# Antibody mutations against a Vibrio AlpA family phage regulatory protein

The target is an AlpA family phage regulatory protein from Vibrio: MNTGNQMITNTGTTIEPLTITTREVLETTGFSRSTLTRQEANNGFPKATVARGMYSRKAVYDWLRENGLM

Starting antibody Fv, with VH and VL each numbered sequentially: VH: QVQLVESGGGVVQPGRSLRLSCAASGFTVSYQMMHWVRQAPGKGLEWVAVMMFSPDSKDYVDSVKGRFTISRDNSKNTLYLQMNRLRAEDTAVYYCARSVISSDSDNIGKLTFSMDVWGQGTTVTVSS VL: DIQMTQSPSSLSASVGDRVTITCRASQGINNKLGWYQQKPGKAPKRLIYAADFLQSGVPSRFSGSGSGTEFTLTISSVQPEDFVTYYCLQSKSLPLTFGGGTKVEIK

Modelled complex:
């Protein structure tokens, strides 16, 4: 059953998925698709290497943190 | 259109608990950094808490640490503030706000989080 | 924690006056400063982000300047609707901290 981007632990605690979709990346960053492509090409933003349209959540958050955006 | 609506304020005695809700529409609450900000009567704004993208990533102003818990329910697109052991100095209007990266820009130097959308506020009064 | 010292706490002006409000940070915050306007009984509204970028829809009489530790909000020709309260906010590091506010009053 798809419950969105959440996983429930055996303690009932919500944990984040290990992946983040392109849609969520665009919404979180406010980037347009073209800006995201240029950030990937020029500024070290992570590429969607997990699967089509799927990024590593850790890599994306690390990039945001490294750039003072978290 | 993006909107935040707070609820759950009221009058309570010191030592009691209250839970505030902030219902979001027009965006996904788990994709943004979400904040609580309060304003005591006749006073300035005070930042209270943040819920970052990761549910483990929370922080609070020192005066509420150990008493307040920020949380969210992604299925209801709603942010919460659980306020325990309330004190008279917690009396305030409580606002929720989201912060977003303010520029769609290639230039990392122009990118910053700032609070672009605020709710109308809900009033908490703690009195004997 | 980063302390924000906002001055003045209040000022009086006539319509058409140039108004200047300052915020000083206790340590460098780069350009991570915003300016917010609050009308009585209303939530704050963002005017300026990243020290000097004007929010879409905000009149061009508002401008921001500064970097590092000293920042200024300027209203070039104050209008009747501008006689309200203004706050700065640093977003460089947690906890986020507001300035004490500046109430702009009609003379």
């Amino acid at each position: 059953m798809n419950t969105g981007n959440q996983m429930i632990t055996n303690t009932g605690t919500t944990i984040e998925p290990l992946t983040i979709t392109t849609r969520e990346v665009l919404e979180t960053t406010g980037f347009s698709r073209s800006t995201l492509t240029r950030q990937e090409a020029n500024n070290g933003f992570p590429k969607a290497t997990v699967a089509r349209g799927m990024y590593s959540r850790k890599a994306v958050y690390d990039w945001l943190r490294e750039n003072g955006l978290m | 259109q993006v909107q935040l609506v707070e609820s759950g304020g009221g009058v309570v005695q010191p030592g009691r608990s209250l839970r505030l809700s902030c219902a979001a529409s027009g965006f996904t609450v788990s994709y943004q950094m979400m904040h609580w900000v309060r304003q005591a009567p006749g006073k300035g704004l005070e930042w209270v808490a943040v819920m970052m993208f990761s549910p483990d990533s929370k922080d609070y102003v020192d005066s509420v640490k150990g008493r307040f818990t920020i949380s969210r329910d992604n299925s209801k697109n709603t942010l919460y503030l659980q306020m325990n052991r309330l004190r008279a100095e917690d009396t305030a209007v409580y606002y929720c706000a989201r912060s977003v990266i303010s520029s769609d820009s290639d230039n990392i130097g122009k990118l910053t989080f700032s609070m672009d959308v605020w709710g109308q506020g809900t009033t908490v009064t703690v009195s004997s | 924690d980063i302390q924000m010292t906002q001055s003045p706490s209040s000022l009086s002006a006539s319509v058409g006056d140039r108004v200047t409000i300052t915020c000083r940070a206790s340590q460098g915050i780069n350009n991570k400063l915003g300016w917010y306007q609050q009308k009585p009984g209303k939530a704050p509204k963002r005017l300026i982000y990243a020290a000097d970028f004007l929010q879409s829809g905000v009149p061009s009489r508002f401008s921001g300047s500064g970097s590092g530790t000293e920042f200024t909000l300027t209203i070039s020709s104050v209008q009747p609707e501008d006689f309200v309260t203004y706050y700065c906010l640093q977003s460089k590091s947690l906890p986020l901290t507001f300035g004490g506010g500046t109430k702009v009053e009609i003379k």

All structures and outcomes here are computed predictions, not laboratory measurements.

## VH F53S, I101S and L111S

Problem: VH Phe53 packs against target Thr28, Tyr61 and Met70, VH Ile101 against target Thr29 and Leu69, and VH Leu111 against target Phe31 and Leu69. What happens when all become serine?

Solution: The variant is predicted to bind worse than the starting design, which remains the baseline. No reliable pose emerges, probably because small, polar serines cannot cover this largely hydrophobic surface.

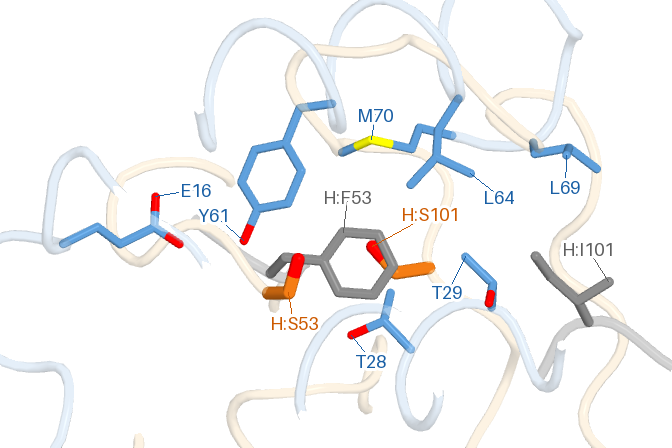
VH F53S and I101S overlaid on the baseline pose near target Tyr61 and Leu69, with old side chains gray, new ones orange and target residues blue. Here and below, any dashes link polar atoms that lie close in one sampled model; some don't hold up in repeat predictions, and the text doesn't count them.

## VH Y31N and I101V

Problem: VH Tyr31 lies against target Glu24 and Glu27, its backbone hydrogen-bonding to target Thr28. VH Ile101 contacts target Thr29 and Leu69. How do smaller residues fare?

Solution: A weaker binder is expected. Its placement is uncertain, though either mutation could reduce packing.

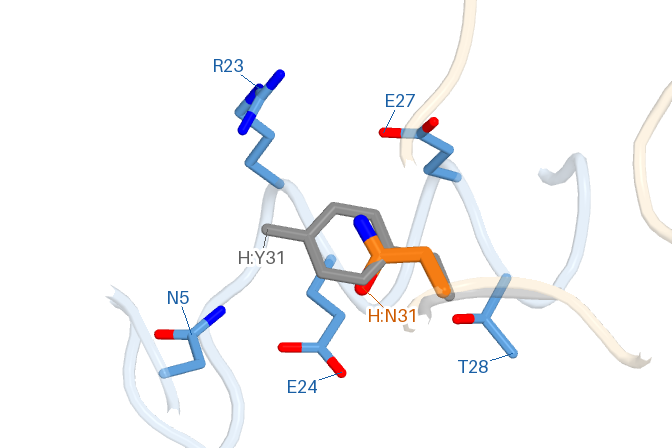
VH Y31N overlaid on the baseline pose near target Glu24 and Glu27.

## VH T28Y, Y31S and L111I

Problem: The VH Thr28 backbone hydrogen-bonds to target Glu27, which VH Tyr31 also touches, while VH Leu111 meets target Phe31 and Leu69. What does reshaping these side chains do?

Solution: The mutations are predicted to destabilize the complex. Without a trustworthy pose, lost aromatic packing and altered branching are only possible causes.

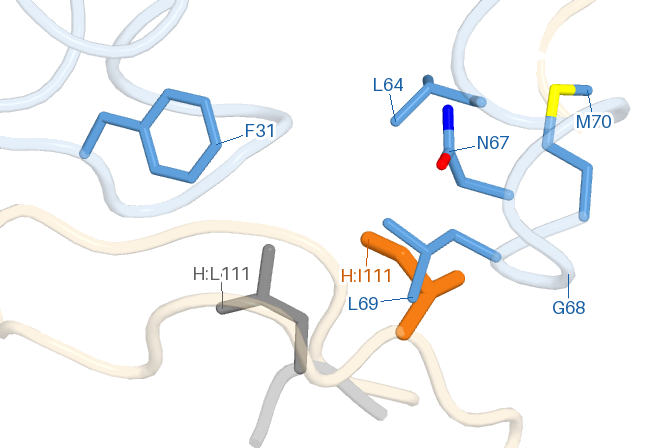
VH L111I overlaid on the baseline pose near target Phe31 and Leu69.

## VL K32R

Problem: VL Lys32 grazes target Gly68. Does arginine make a difference?

Solution: Predicted binding is about the same, and the baseline stays. Arginine hydrogen-bonds to the target Asn67 backbone, apparently to little benefit here.

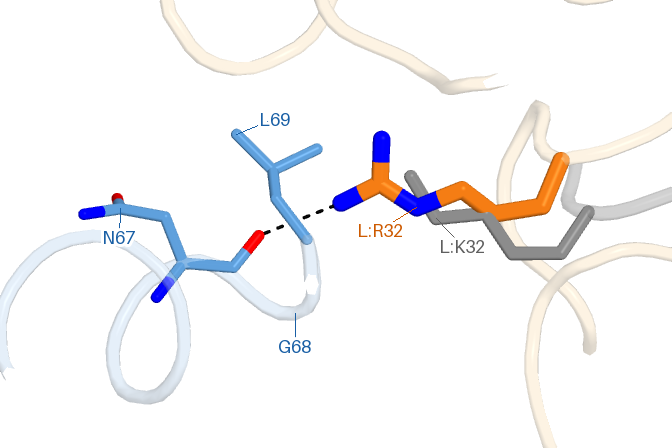
VL K32R beside target Asn67 and Gly68.

## VH T28Y and D106N

Problem: VH Thr28 bonds through its backbone to target Glu27. VH Asp106 forms a salt bridge with target Arg38 and backbone hydrogen bonds to target Gln39 and Asn43. How do tyrosine and asparagine compare?

Solution: This variant is predicted to bind worse. It has no dependable pose. Neutral asparagine cannot keep the salt bridge, but the bulky tyrosine may also contribute.

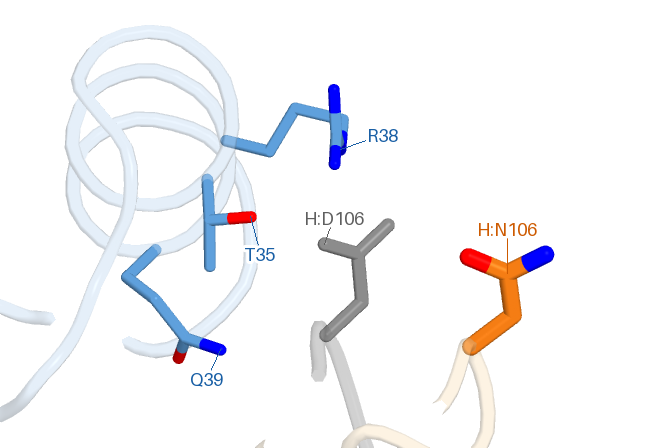
VH D106N overlaid on the baseline pose near target Arg38.

## VH Y31R, S54N and D104S

Problem: VH Tyr31 rests on target Glu24 and Glu27, VH Ser54 hydrogen-bonds to target Glu16, and VH Asp104 to target Ser32 and Thr35. What follows from these polar replacements?

Solution: Weaker binding is expected, and the pose is unresolved. Arginine could complement the glutamates, so disrupted hydrogen bonds elsewhere may be responsible.

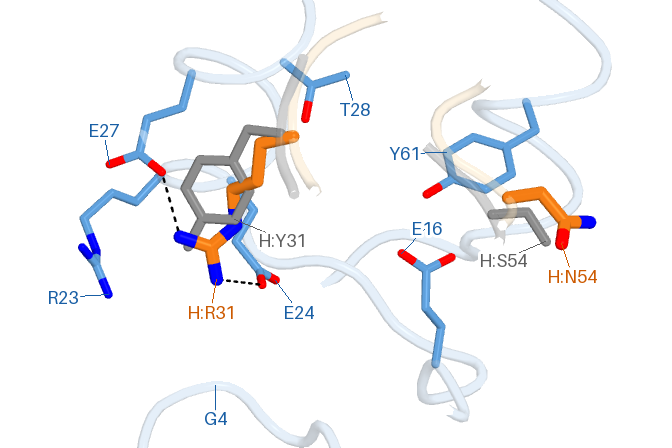
VH Y31R and S54N near target Glu16, Glu24 and Glu27.

## VH F53T, S54V and D104I

Problem: VH Phe53 packs on target Thr28, Tyr61 and Met70, VH Ser54 bonds to target Glu16, and VH Asp104 to target Ser32 and Thr35. Do branched side chains suit these sites?

Solution: Together they are predicted to destabilize the complex. No convincing pose results, plausibly because both an aromatic ring and hydrogen-bonding groups disappear.

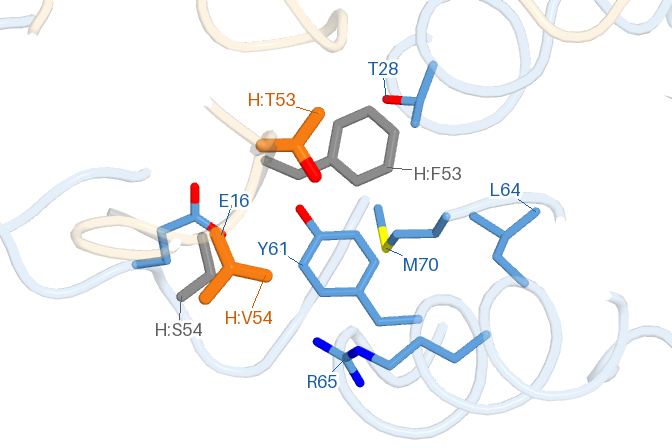
VH F53T and S54V near target Glu16, Tyr61 and Met70.

## VH F113W

Problem: VH Phe113 packs against target Leu69. What does a larger ring do?

Solution: The variant is predicted to bind better and becomes the baseline. Tryptophan retains the packing, reaches target Met1 and hydrogen-bonds to the target Leu69 backbone. Its broad ring and NH donor, which phenylalanine lacks, likely explain the gain.

The pose also shifts. VH Met52 meets target Met70, VH Val100 meets target Gly30, and VH Ile101 pairs backbones with target Thr29, while VH Ser54 loses its bond to target Glu16.

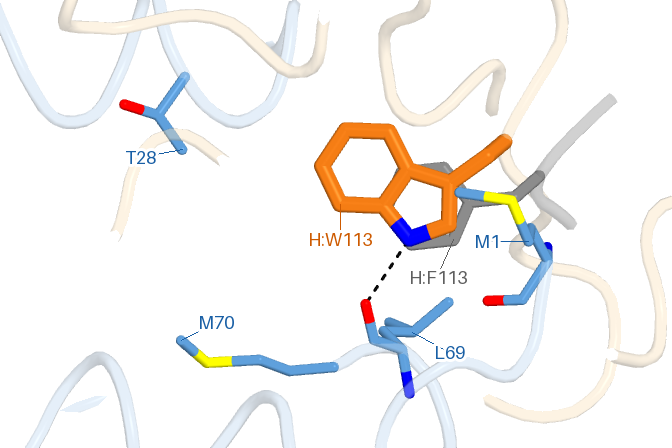
VH F113W beside target Met1 and Leu69.

## VH S57A and L111D

Problem: VH Ser57 brushes target Met7, and VH Leu111 packs on target Phe31 and Leu69. How do alanine and aspartate fare?

Solution: A much weaker binder is expected. With no credible pose, the likeliest explanation is the cost of placing a charge against hydrophobic residues, although neither mutation is tested alone.

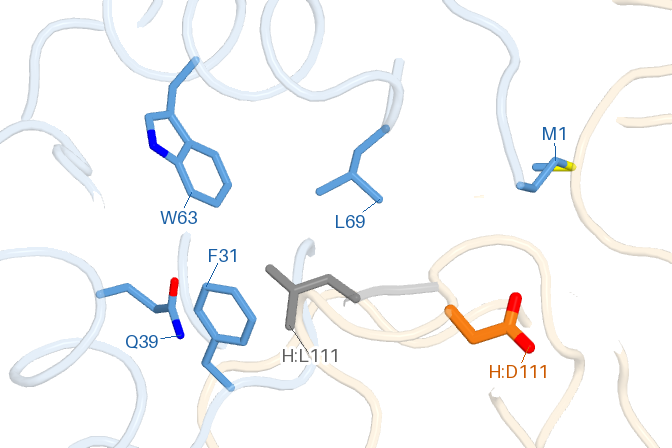
VH L111D overlaid on the baseline pose near target Phe31 and Leu69.

## VH S54D and S57K

Problem: VH Ser54 lightly touches target Glu16, Tyr61 and Met70, and VH Ser57 skims target Met7. What do charges do here?

Solution: Predicted stability hardly changes, so the baseline stands. The pose moves, with VH Asp54 packing on target Met70, and VH Asp104 and Ser105 gaining hydrogen bonds to target Thr35 and Gln39, respectively. Repulsion between VH Lys57 and target Arg65 may offset these gains.

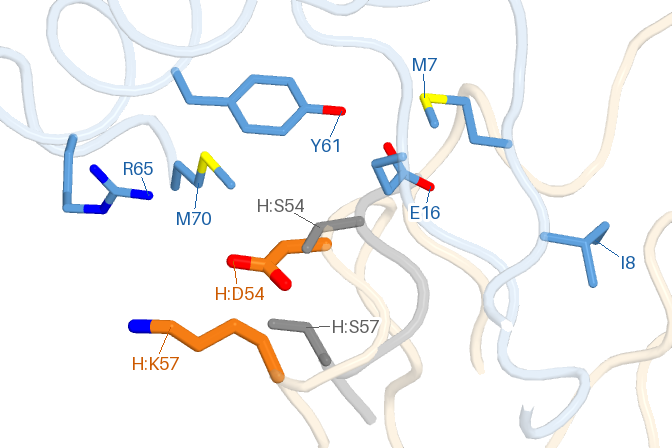
VH S54D and S57K near target Arg65 and Met70.

## VH T28H and Y31K

Problem: VH Thr28 and Tyr31 sit against the target's acidic Glu24 and Glu27 patch. How do histidine and lysine compare?

Solution: The variant is predicted to bind about as well and is not kept. Backbone hydrogen bonds persist, VH His28 adds packing and a hydrogen bond to target Glu27, and VH Lys31 forms a salt bridge with target Glu24. Such polar contacts may barely repay the cost of displacing water.

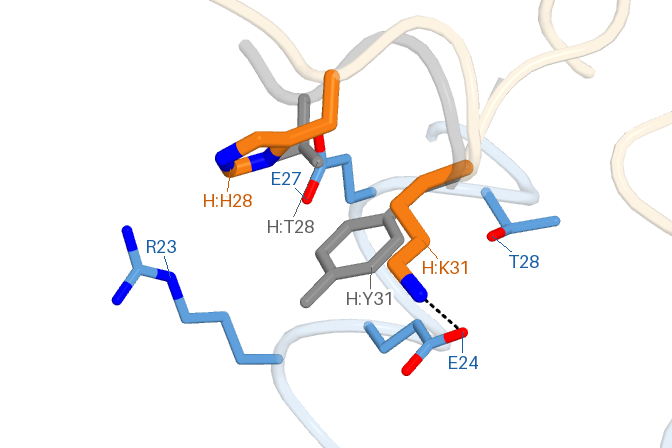
VH T28H and Y31K beside target Glu24 and Glu27.

## VH V100T

Problem: VH Val100 packs on target Gly30. Does a hydroxyl matter?

Solution: Predicted binding is essentially unchanged, as is the baseline. Threonine keeps the contact, probably because it shares valine's shape, and VH Trp113 gains packing on target Thr28.

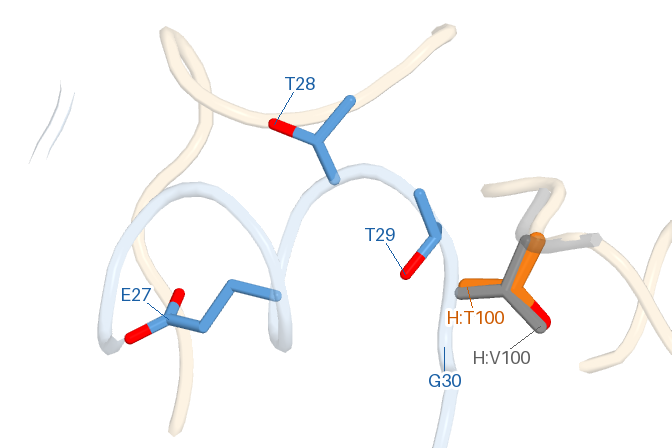
VH V100T beside target Gly30.

## VH V100Q with VL S91V and K92I

Problem: VH Val100 contacts target Gly30, VL Ser91 grazes target Met1 and Asn2, and VL Lys92 pairs backbones with target Asn2. What do these replacements do?

Solution: They are predicted to destabilize the complex. Glutamine keeps its packing and bonds to the target Glu27 backbone, but neither VL position holds a lasting contact. VH Met52 and Phe53 also lose packing on target Met70 and Leu64, respectively. The losses seem to outweigh the new bond.

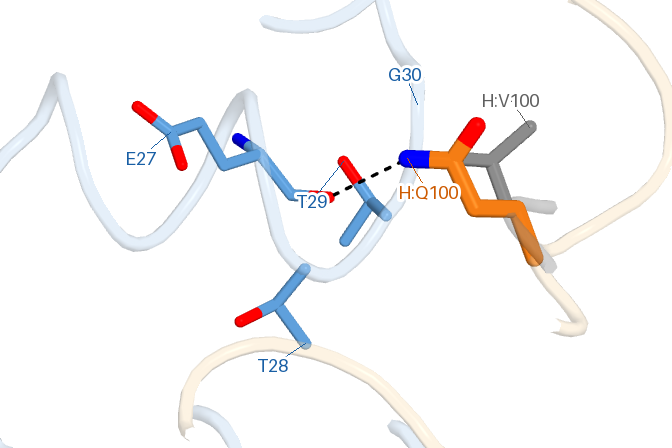
VH V100Q beside target Glu27 and Gly30.

## VH Y31K and T112P

Problem: VH Tyr31 lies against target Glu24 and Glu27, and VH Thr112 just reaches target Leu69. How does lysine fare alongside proline?

Solution: The variant is predicted to bind far worse, with no reliable pose. Since this lysine is tolerated alongside VH T28H, suspicion falls on proline, which may distort the loop between VH Leu111 and Trp113.

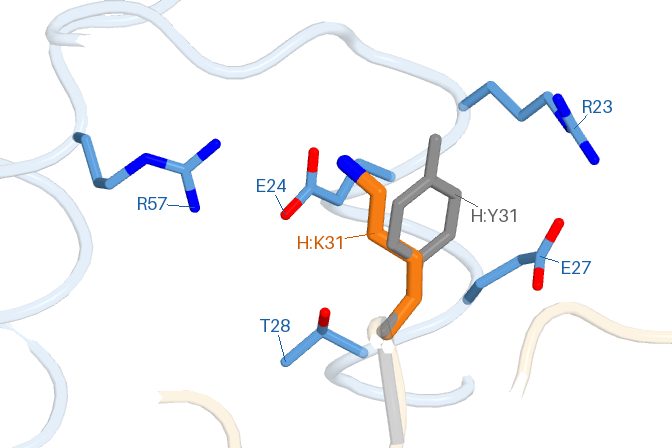
VH Y31K overlaid on the baseline pose near target Glu24 and Glu27.

## VL K32R and L94N

Problem: VL Lys32 now has no persistent target contact, while VL Leu94 packs on target Thr3. What does this pair do?

Solution: A stronger binder is expected, and it becomes the baseline. Arginine hydrogen-bonds to the backbones of target Asn67 and Gly68, while asparagine makes no lasting contact. The pose shifts, adding a VH Thr28 hydrogen bond to target Glu27 and VH Trp113 packing on target Thr28. Arginine suits backbone carbonyls, but K32R alone is neutral in the starting design, so its benefit may depend on VL L94N or VH Trp113.

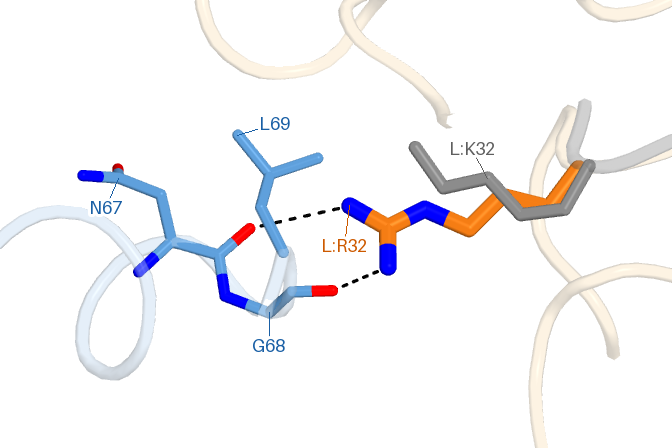
VL K32R beside target Asn67 and Gly68.

## VH Q32T and P55G with VL Q55E

Problem: VH Gln32 hydrogen-bonds to the target Glu27 backbone, VH Pro55 packs on target Gln6, Thr14 and Glu16, and VL Gln55 has no regular contact. What is their combined effect?

Solution: The mutations are predicted to stabilize the complex and all enter the baseline. VH Gly55 forms a backbone hydrogen bond to target Glu16, plausibly using the NH that proline lacks. However, VH Thr32 only grazes target Glu27, VL Glu55 makes no steady contact, and VL Arg32 loses its bond to target Asn67. The contacts explain the gain only partly.

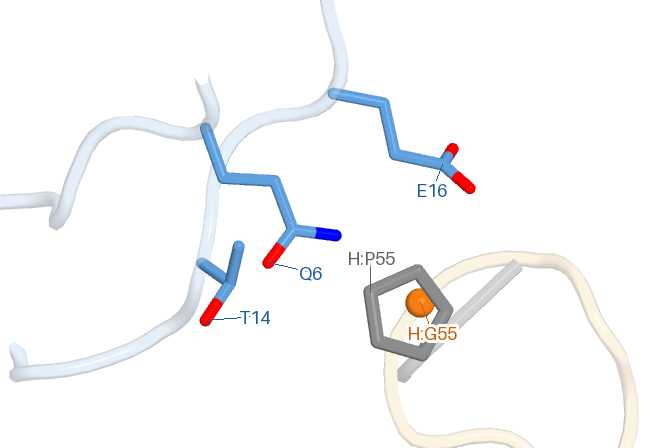
VH P55G near target Gln6, Thr14 and Glu16.

## VH F27R, Y31F and F53H

Problem: VH Phe27 skims target Glu27, VH Tyr31 packs on target Glu24 and Glu27, and VH Phe53 on target Thr28, Tyr61, Leu64 and Met70. How do these aromatic sites respond?

Solution: Much weaker binding is predicted, and no pose is dependable. Histidine may be too polar for its patch, or arginine may unsettle the first VH loop.

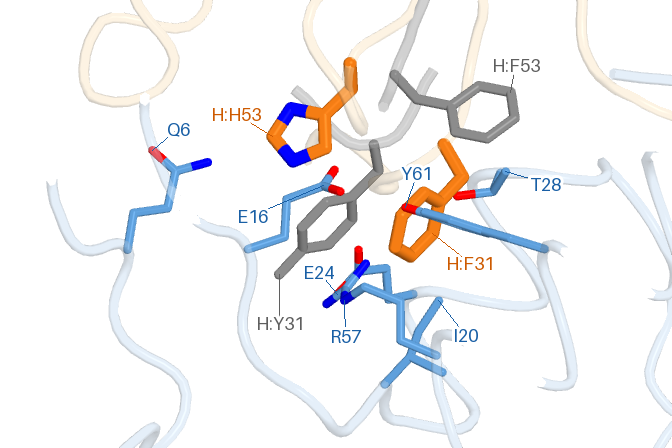
VH Y31F and F53H overlaid on the baseline pose near target Glu24, Thr28 and Tyr61.

## What the predictions favor

The best design carries VH Q32T, P55G and F113W with VL K32R, Q55E and L94N. It is predicted to bind far better than the start, with moderate confidence in its interface.

Its sequence is: VH: QVQLVESGGGVVQPGRSLRLSCAASGFTVSYTMMHWVRQAPGKGLEWVAVMMFSGDSKDYVDSVKGRFTISRDNSKNTLYLQMNRLRAEDTAVYYCARSVISSDSDNIGKLTWSMDVWGQGTTVTVSS VL: DIQMTQSPSSLSASVGDRVTITCRASQGINNRLGWYQQKPGKAPKRLIYAADFLESGVPSRFSGSGSGTEFTLTISSVQPEDFVTYYCLQSKSNPLTFGGGTKVEIK

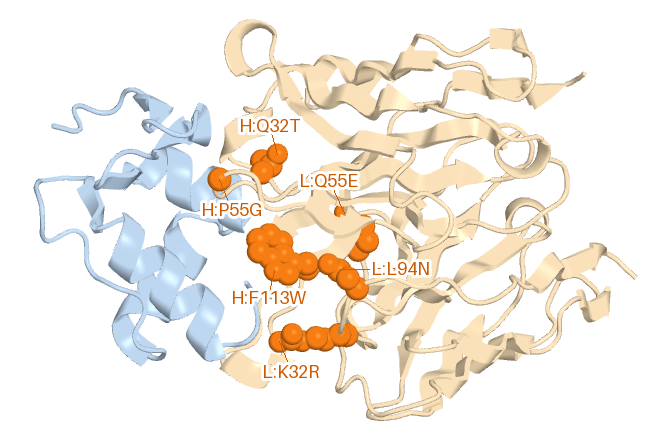
The final complex, with the target pale blue, the binder pale orange and mutated side chains as orange spheres.

The predictions favor a hydrophobic core. VH Phe53 covers target Tyr61, Leu64 and Met70, VH Ile101 meets target Thr29 and Phe31, VH Ile108 meets target Trp63, and VH Leu111 and Trp113 pack on target Leu69. Tryptophan at VH 113 is the only gain traced to a single mutation.

Around this core, they favor acidic VH Asp106 opposite target Arg38, VL Arg32 beside the target Gly68 backbone, and a free backbone NH at VH 55 near target Glu16. VH Thr28 and Tyr31 hold the target's Glu24 and Glu27 patch, where histidine and lysine together do about as well. VH 100 accepts valine or threonine against target Gly30.

Although the evidence comes from combined mutations, the predictions argue against small or polar residues at VH 53, 101 and 111, especially aspartate at 111, against neutralizing VH Asp106, and against proline at VH 112.